# Mutating a minibinder against a Streptomyces aminoglycoside phosphotransferase

The target is an aminoglycoside phosphotransferase from Streptomyces, possibly a single domain of it.

Target sequence: MLSVRLEWLAVEVLDELPSDEARAAVQGLLVDVARRPEWWPQPGGEEVAEVFGALCWVSIVAYLDGVEVRDVGWAG

Starting binder sequence: MKSSKYKKYPGAALFTIPSGNKVLVEYEALEVDPSKKRFLIIQKIYAPSLEVALEFIKSKEFREYREELRKKFGEDTKFVAFVVIKQ

Folding the sequences together gives this model.
């Protein structure tokens, strides 16, 4: 089973995003990342990839069993 | 009333990208768990346009700045960034 990990970041990020629109956009992008392992960097936690939506982005690192989100961005 | 329960450490840096445009990054580093040295860094990226902001976000300079901050605040540091367009 593959997963996208926000861990403790999710607890704080939801409060910091400025709108329901921003939250929905970021969540949608993370769903897309989870469904598209070809977007993931090499597993091992060392390589970082940025993935961009229309008005948001995330930076991720990969492990064999999932993806960890390091950074979230909102441009709206 | 308390507006925040976390200690905050502010900072800023000004960048000039190759196009000559300037991008200002302001941040607050929130100490979310002192016992584990965990910080959440809230960044505001001020740029003259979305195009300039995206150029900066994808740049080596921004990546290196985030790594600099990660070394300062701990390897478990995470970021939330907001673009603010200033015309």
């Amino acid at each position: 089973m593959l997963s996208v990990r926000l861990e403790w970041l999710a607890v704080e990020v939801l409060d910091e995003l400025p709108s329901d629109e921003a939250r929905a956009a970021v969540q949608g992008l993370l769903v897309d990342v989870a469904r598209r392992p070809e977007w993931w960097p090499q597993p091992g936690g060392e390589e970082v990839a940025e993935v961009f939506g229309a008005l948001c982005w995330v930076s991720i690192v990969a492990y064999l069993d999932g993806v960890e989100v390091r950074d979230v961005g909102w441009a709206g | 009333m308390k507006s925040s329960k976390y200690k905050k450490y502010p900072g800023a840096a000004l960048f000039t990208i190759p196009s000559g445009n300037k991008v200002l990054v302001e941040y607050e580093a929130l100490e979310v768990d002192p016992s584990k040295k965990r910080f959440l860094i809230i960044q505001k990226i001020y740029a003259p346009s979305l195009e300039v902001a995206l150029e900066f976000i994808k740049s080596k300079e921004f990546r290196e700045y985030r790594e600099e901050l990660r070394k300062k605040f701990g390897e478990d540091t995470k970021f939330v960034a907001f673009v603010v367009i200033k015309q």

All structures and rankings here are computed predictions, and none has been checked by experiment.

## Strand 4 and the target's sheet edge

The first mutant, F79M, ranks higher than the starting design and becomes the parent sequence. In binder strand 4, Met79 keeps the backbone hydrogen bonds that Phe79 makes with target Arg70 and Val72, and still rests against target Asp71. It adds a backbone hydrogen bond to Asp71, while binder Asp76 gains a hydrogen bond to target Trp8. A flexible side chain may fit more easily beside the paired strands, though the contacts do not settle the reason.

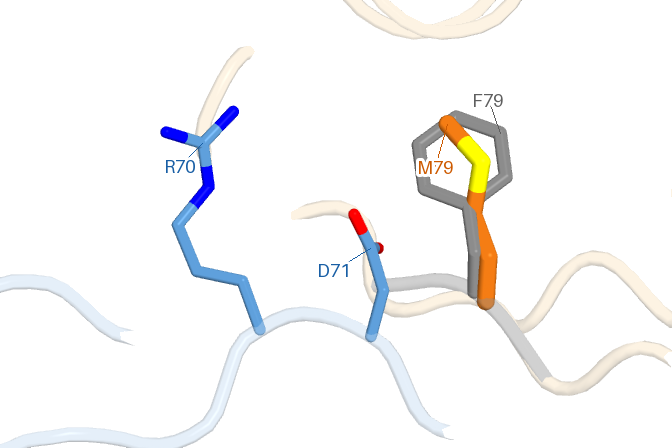
F79M beside target Arg70 and Asp71, with the old side chain in gray, the new one in orange and target residues in blue. Throughout, dashed lines are the polar contacts of just the one model drawn; some don't hold up in repeat predictions, and the text doesn't count them.

L24S+R38K+K78I+V80P comes out behind in the prediction and is dropped. Binder position 24 stays off the interface, and Lys38 touches target Trp8 as the arginine does. In strand 4, Ile78 gives up the lysine's salt bridge to target Glu68 and its hydrogen bond to the target Val69 backbone. Binder Pro80 meets target Val13 instead of Glu16 and Leu17. Proline lacks an amide hydrogen and generally suits strands poorly, so either strand 4 mutation could be costly.

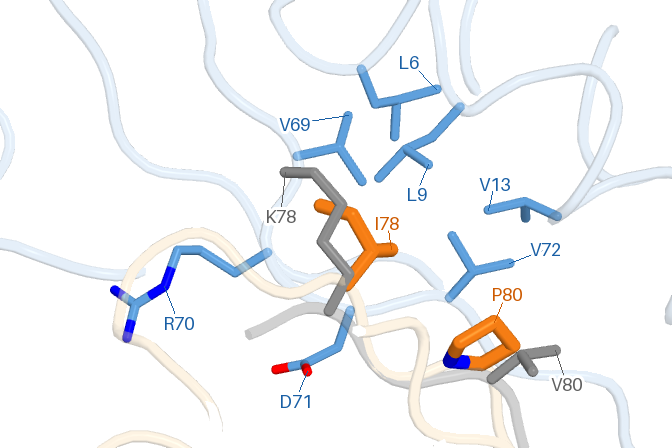
K78I and V80P, with target residues including Leu9, Val13, Val69 and Arg70.

V80K alone is a predicted loss. Binder Val80 lies against Glu16 and Leu17 of the target, whereas the lysine touches Val13 and Leu17. Nearby, binder Tyr6 and Ile42 lose their packing on the target helix, and Lys78 loses its bond to the target Val69 backbone. A long, charged side chain probably fits this partly hydrophobic patch less well than valine, which stays.

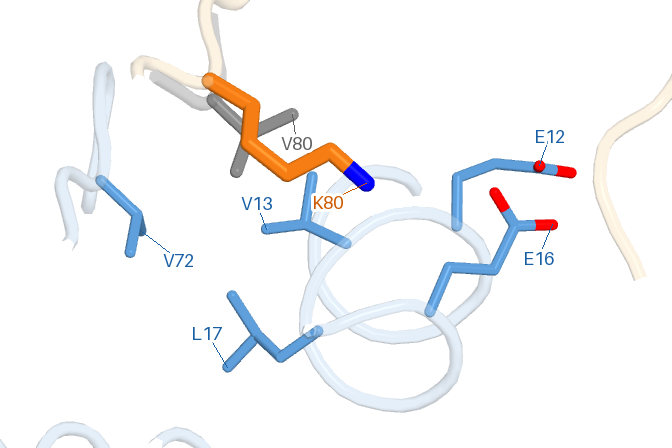
V80K among target Glu12, Val13, Glu16, Leu17 and Val72.

With I57V+E61A+E67K+M79F, the ranking is about level, and the parent sequence is kept. Binder Val57 still reaches target Phe52 and Trp57, position 61 has no stable contact either way, and Lys67 forfeits the glutamate's salt bridge to target Arg70. The restored Phe79 makes the same contacts as methionine, including the backbone hydrogen bond to target Asp71, so that bond does not require methionine. Opposing effects may cancel here.

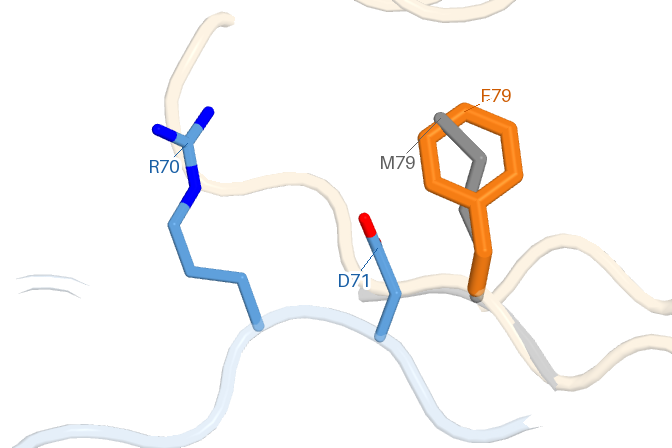
M79F next to target Arg70 and Asp71.

I57V+F82Y is expected to be a stronger binder and becomes the parent sequence. In binder helix 1, the smaller Val57 keeps target Trp57 but lets go of Phe52. In strand 4, Tyr82 retains the phenylalanine's contact with target Pro18 and adds Trp74, while binder Lys78 picks up target Trp8. The extra aromatic packing may help, but the two mutations cannot be credited separately.

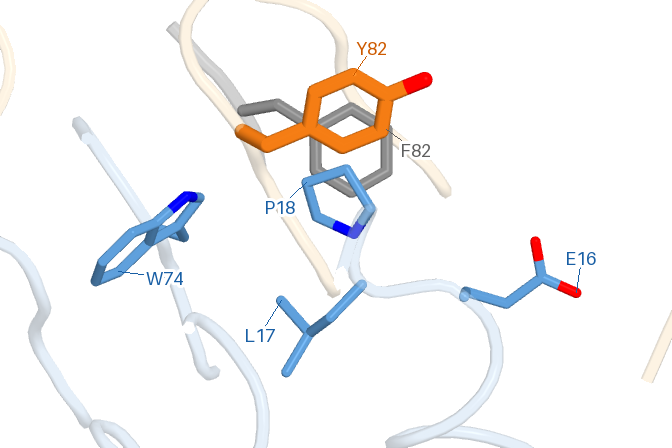
F82Y with target Glu16, Leu17, Pro18 and Trp74.

## The binder helices and the target's sheet face

R66K makes no clear difference to the prediction, so the parent sequence keeps arginine. From binder helix 2, both side chains form salt bridges with target Glu50 and Asp71, and lysine adds a hydrogen bond to target Ser59. Either positive group appears to suit this pair of acids.

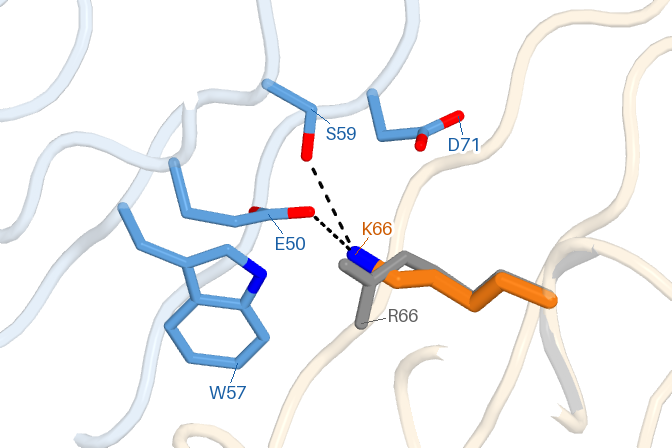
R66K with target Glu50, Trp57, Ser59 and Asp71.

V57W+K58S+R66Q+D76H ranks far lower and is discarded. The binder can no longer be placed reliably on the target, so there are no new contacts to interpret. In the parent sequence, Val57 and Lys58 lean on target Trp57 and Phe52, Arg66 pairs with the two target acids, and Asp76 bonds to target Trp8. Adding bulk at 57 while removing the charge at 66 may disrupt the fit, but no single cause is isolated.

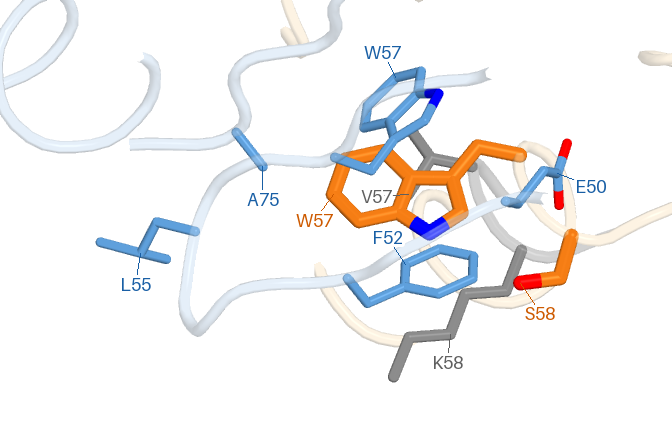
V57W and K58S, with target Glu50, Phe52, Leu55, Trp57 and Ala75.

V57M comes out behind in the prediction, and valine is retained. The methionine keeps contact with target Trp57 and extends to Ala75. Binder Arg66 now also touches that tryptophan, but binder Ile45 and Ala81 both lose it. The longer side chain seems to disturb how its neighbours gather around the ring.

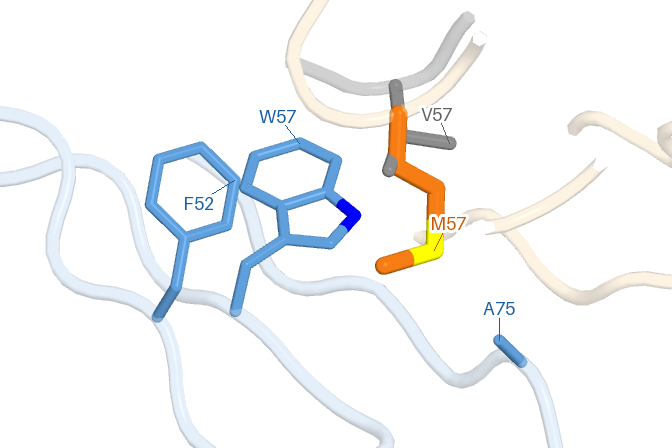
V57M beside target Phe52, Trp57 and Ala75.

For K2M+L50N+R66E+A81K, the prediction is a large loss, and the parent sequence stands. Binder Glu66 puts a negative charge near target Asp71 in place of the arginine's salt bridges. Binder Lys81 pairs with Asp71 instead, but Met79 loses its backbone bond to target Arg70. Binder Asn50 trades hydrophobic contact with target Leu55 and Ala75 for a hydrogen bond to the Ala75 backbone, and Met2 settles against target Glu12. The charge reversal is a likely contributor, though the other mutations may share the cost.

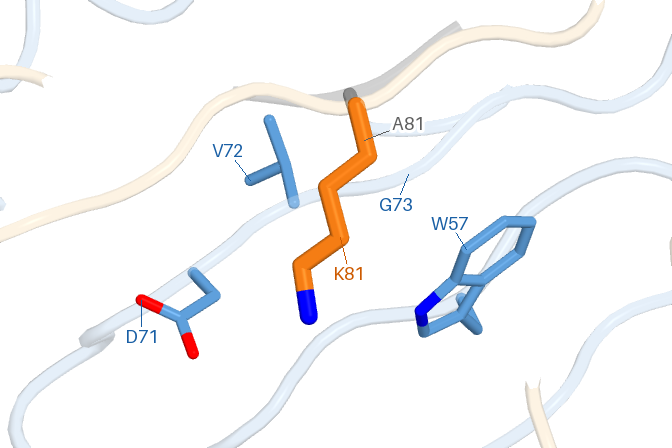
A81K with target Trp57, Asp71, Val72 and Gly73.

K2H+K58L+F62M+R66Y is expected to be a much weaker binder and is set aside. It docks in a different pose. Binder position 58 moves from target Phe52 to Leu14, Arg23 and Gln27, and position 62 leaves target Trp57 to graze Val11. Binder Tyr66 lies on target Val11 and Asp15, and His2 has no lasting contact. Replacing both the aromatic ring at 62 and the charge at 66 plausibly releases the helices from the target's sheet.

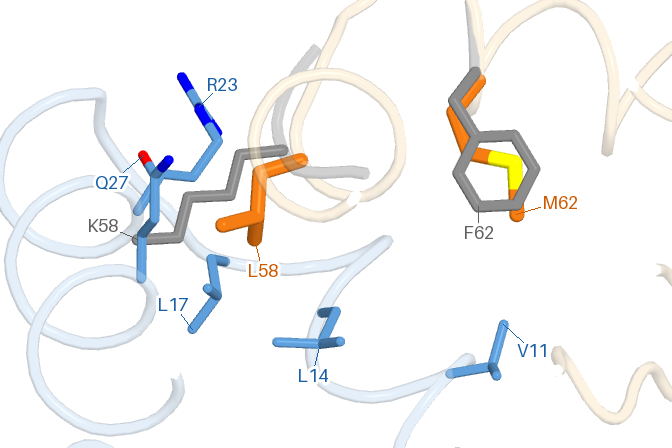
K58L and F62M, with the old binder laid onto the new pose, near target Val11, Leu14, Leu17, Arg23 and Gln27.

K2H+I42V+F62W+R66K ranks about the same as the parent sequence and is not carried forward. Binder His2 gains a hydrogen bond to target Glu16, Val42 maintains the packing on that glutamate, and Lys66 keeps the salt bridges while bonding to target Ser59. However, binder Trp62 only brushes target Trp57, which phenylalanine packs against, and Ala81 loses that ring too. These changes may offset one another.

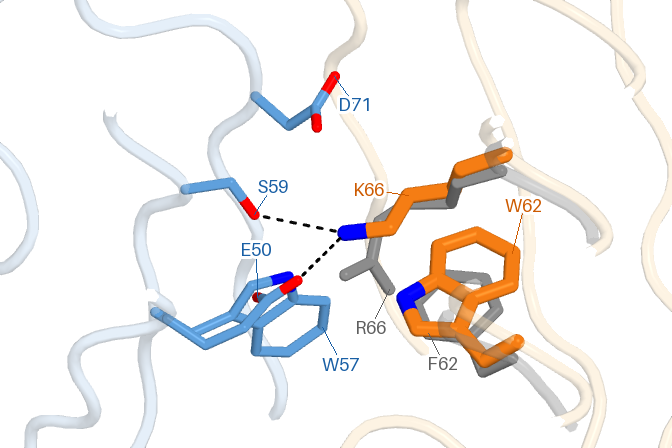
R66K and F62W, with target Glu50, Trp57, Ser59 and Asp71.

## Strand 3, the loops and the target helix

F39S leaves the ranking essentially unchanged and is not kept. Phe39, in binder strand 3, only grazes target Trp8, and serine makes no stable contact. The position appears to contribute little to the interface.

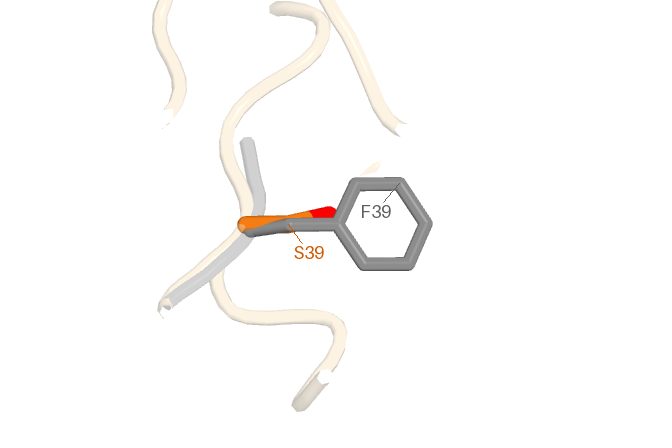
F39S, with no target residue close enough to be drawn.

M1S+K2H+R66K+D76L comes out ahead in the prediction and becomes the parent sequence. At the binder's N terminus, Ser1 exchanges packing on target Glu12 for a hydrogen bond to Glu16. Binder His2 takes over the Glu12 contact and adds a backbone hydrogen bond to Glu16. Binder Lys66 holds target Glu50 and Asp71 and bonds to Ser59. Binder Leu76 loses the bond to target Trp8 but removes a negative charge near target Glu68. Since R66K alone is neutral, the new terminal contacts or the reduced repulsion may explain the gain, though neither is isolated.

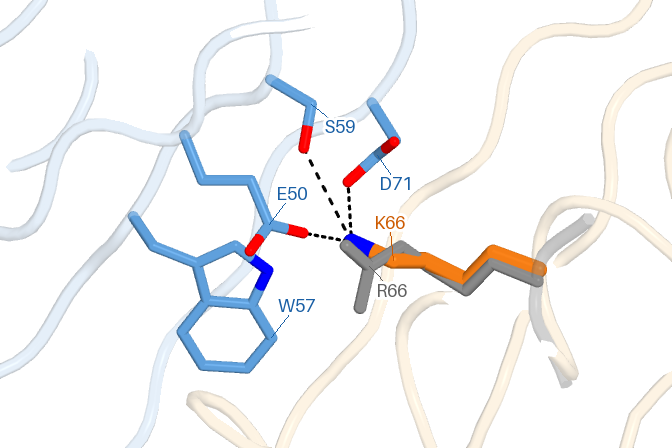
R66K amid target Glu50, Trp57, Ser59 and Asp71.

I42V is neutral in the prediction, so isoleucine stays. Both side chains reach from binder strand 3 to target Glu16. Both are also branched, hydrophobic and well suited to strands, and the extra carbon of isoleucine seems dispensable.

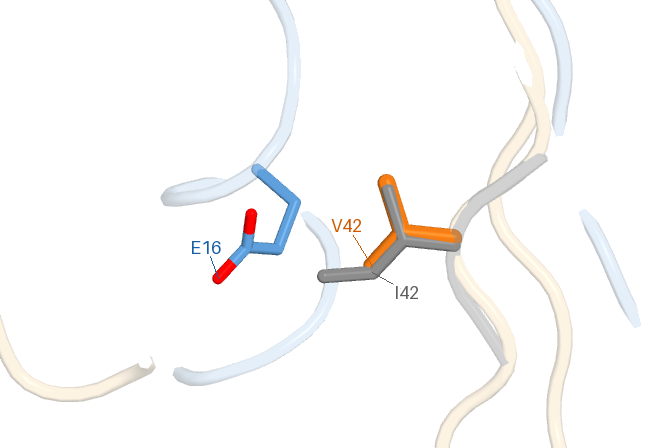
I42V next to target Glu16.

## Charged contacts around target Arg70 and Asp71

K66Q ranks lower, and lysine is retained. Binder Gln66 has no stable target contact, losing the salt bridges to Glu50 and Asp71 and the hydrogen bond to Ser59. Glutamine is polar but uncharged. Together with the near equivalence of arginine and lysine, this single mutation suggests that positive charge is what matters here.

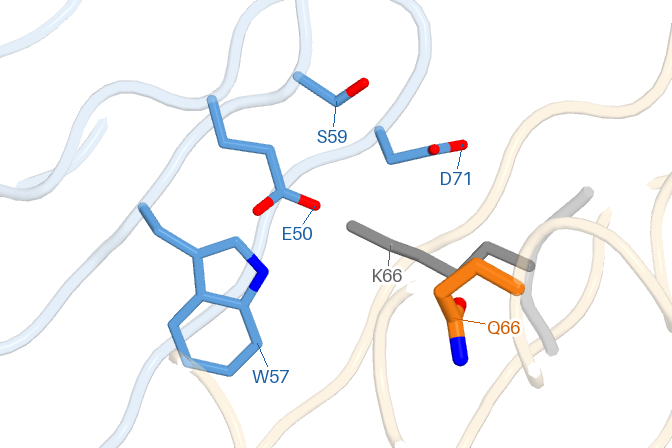
K66Q with target Glu50, Trp57, Ser59 and Asp71.

H2K+I42V+E67K+Y82F comes out about even, leaving the parent sequence in place. Binder Lys2 trades the histidine's contacts with target Glu12 and Glu16 for a salt bridge to Asp15, while Val42 still touches target Glu16. Binder Lys67 again loses the bridge to target Arg70. Binder Phe82 meets both target Pro18 and Trp74, whereas tyrosine in this parent sequence meets only Pro18, so reaching Trp74 does not need the hydroxyl.

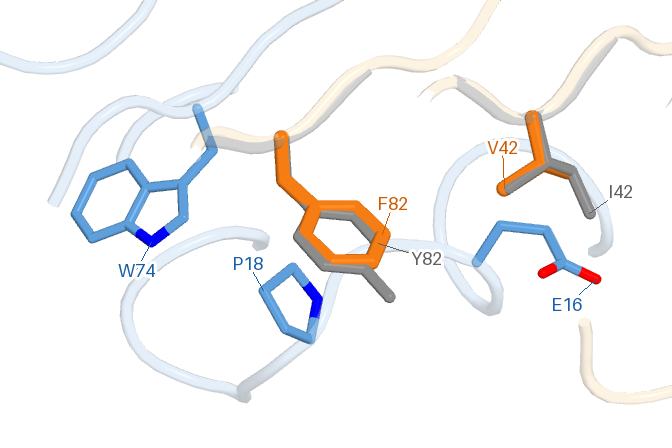
Y82F and I42V, with target Glu16, Pro18 and Trp74.

E67D+M79R brings a large predicted loss and is dropped. The shorter binder Asp67 no longer pairs with target Arg70, while Arg79 keeps the backbone bonds and adds a salt bridge to target Asp71. These contacts do not explain so large a fall, especially as the mutants containing E67K lose the same bridge and hold their rank. Arginine may crowd an acid already served by binder Lys66 and Arg70, but M79R is not tested alone.

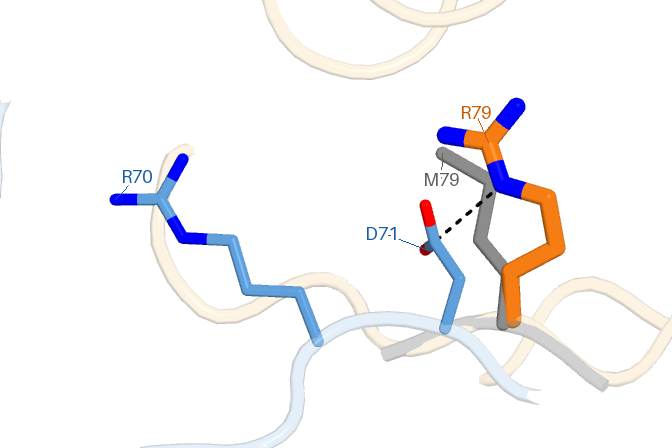
M79R beside target Arg70 and Asp71.

## The whole interface

The best design carries M1S+K2H+I57V+R66K+D76L+F79M+F82Y. It ranks far higher than the starting design, and its interface is predicted with confidence.

Final binder sequence: SHSSKYKKYPGAALFTIPSGNKVLVEYEALEVDPSKKRFLIIQKIYAPSLEVALEFVKSKEFREYKEELRKKFGELTKMVAYVVIKQ

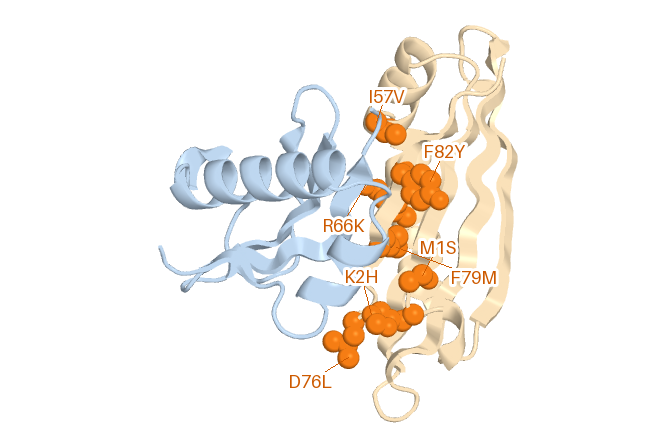
The whole final complex, with the target in pale blue, the binder in pale orange and side chains that differ from the start as orange spheres.

The predictions favor a binder whose strand 4 extends the target's sheet, with the backbones of positions 79, 81 and 83 bonded to target Arg70, Val72 and Trp74. Along that strand, the better-ranked designs have lysine at 78 near target Glu68, methionine at 79, valine at 80, alanine at 81, and tyrosine or phenylalanine at 82 against target Pro18.

Over the sheet face, they favor lysine or arginine at binder position 66 to pair with target Glu50 and Asp71. They also favor a hydrophobic cluster of binder Ile45, Val57, Phe62 and Ala81 around target Trp57. Polar N-terminal residues near target Glu16 and an uncharged residue at binder position 76 are supported only in combination, while binder positions 39 and 42 tolerate the substitutions tried.

The clearest things to avoid, on these predictions, are losing the positive charge at binder position 66, lysine at 80, and a longer side chain such as methionine at 57. Proline at 80, arginine at 79 and lysine at 81 appear only in combinations that rank lower. The last two both add a salt bridge to target Asp71, so a new charge pair is no guarantee of a predicted gain.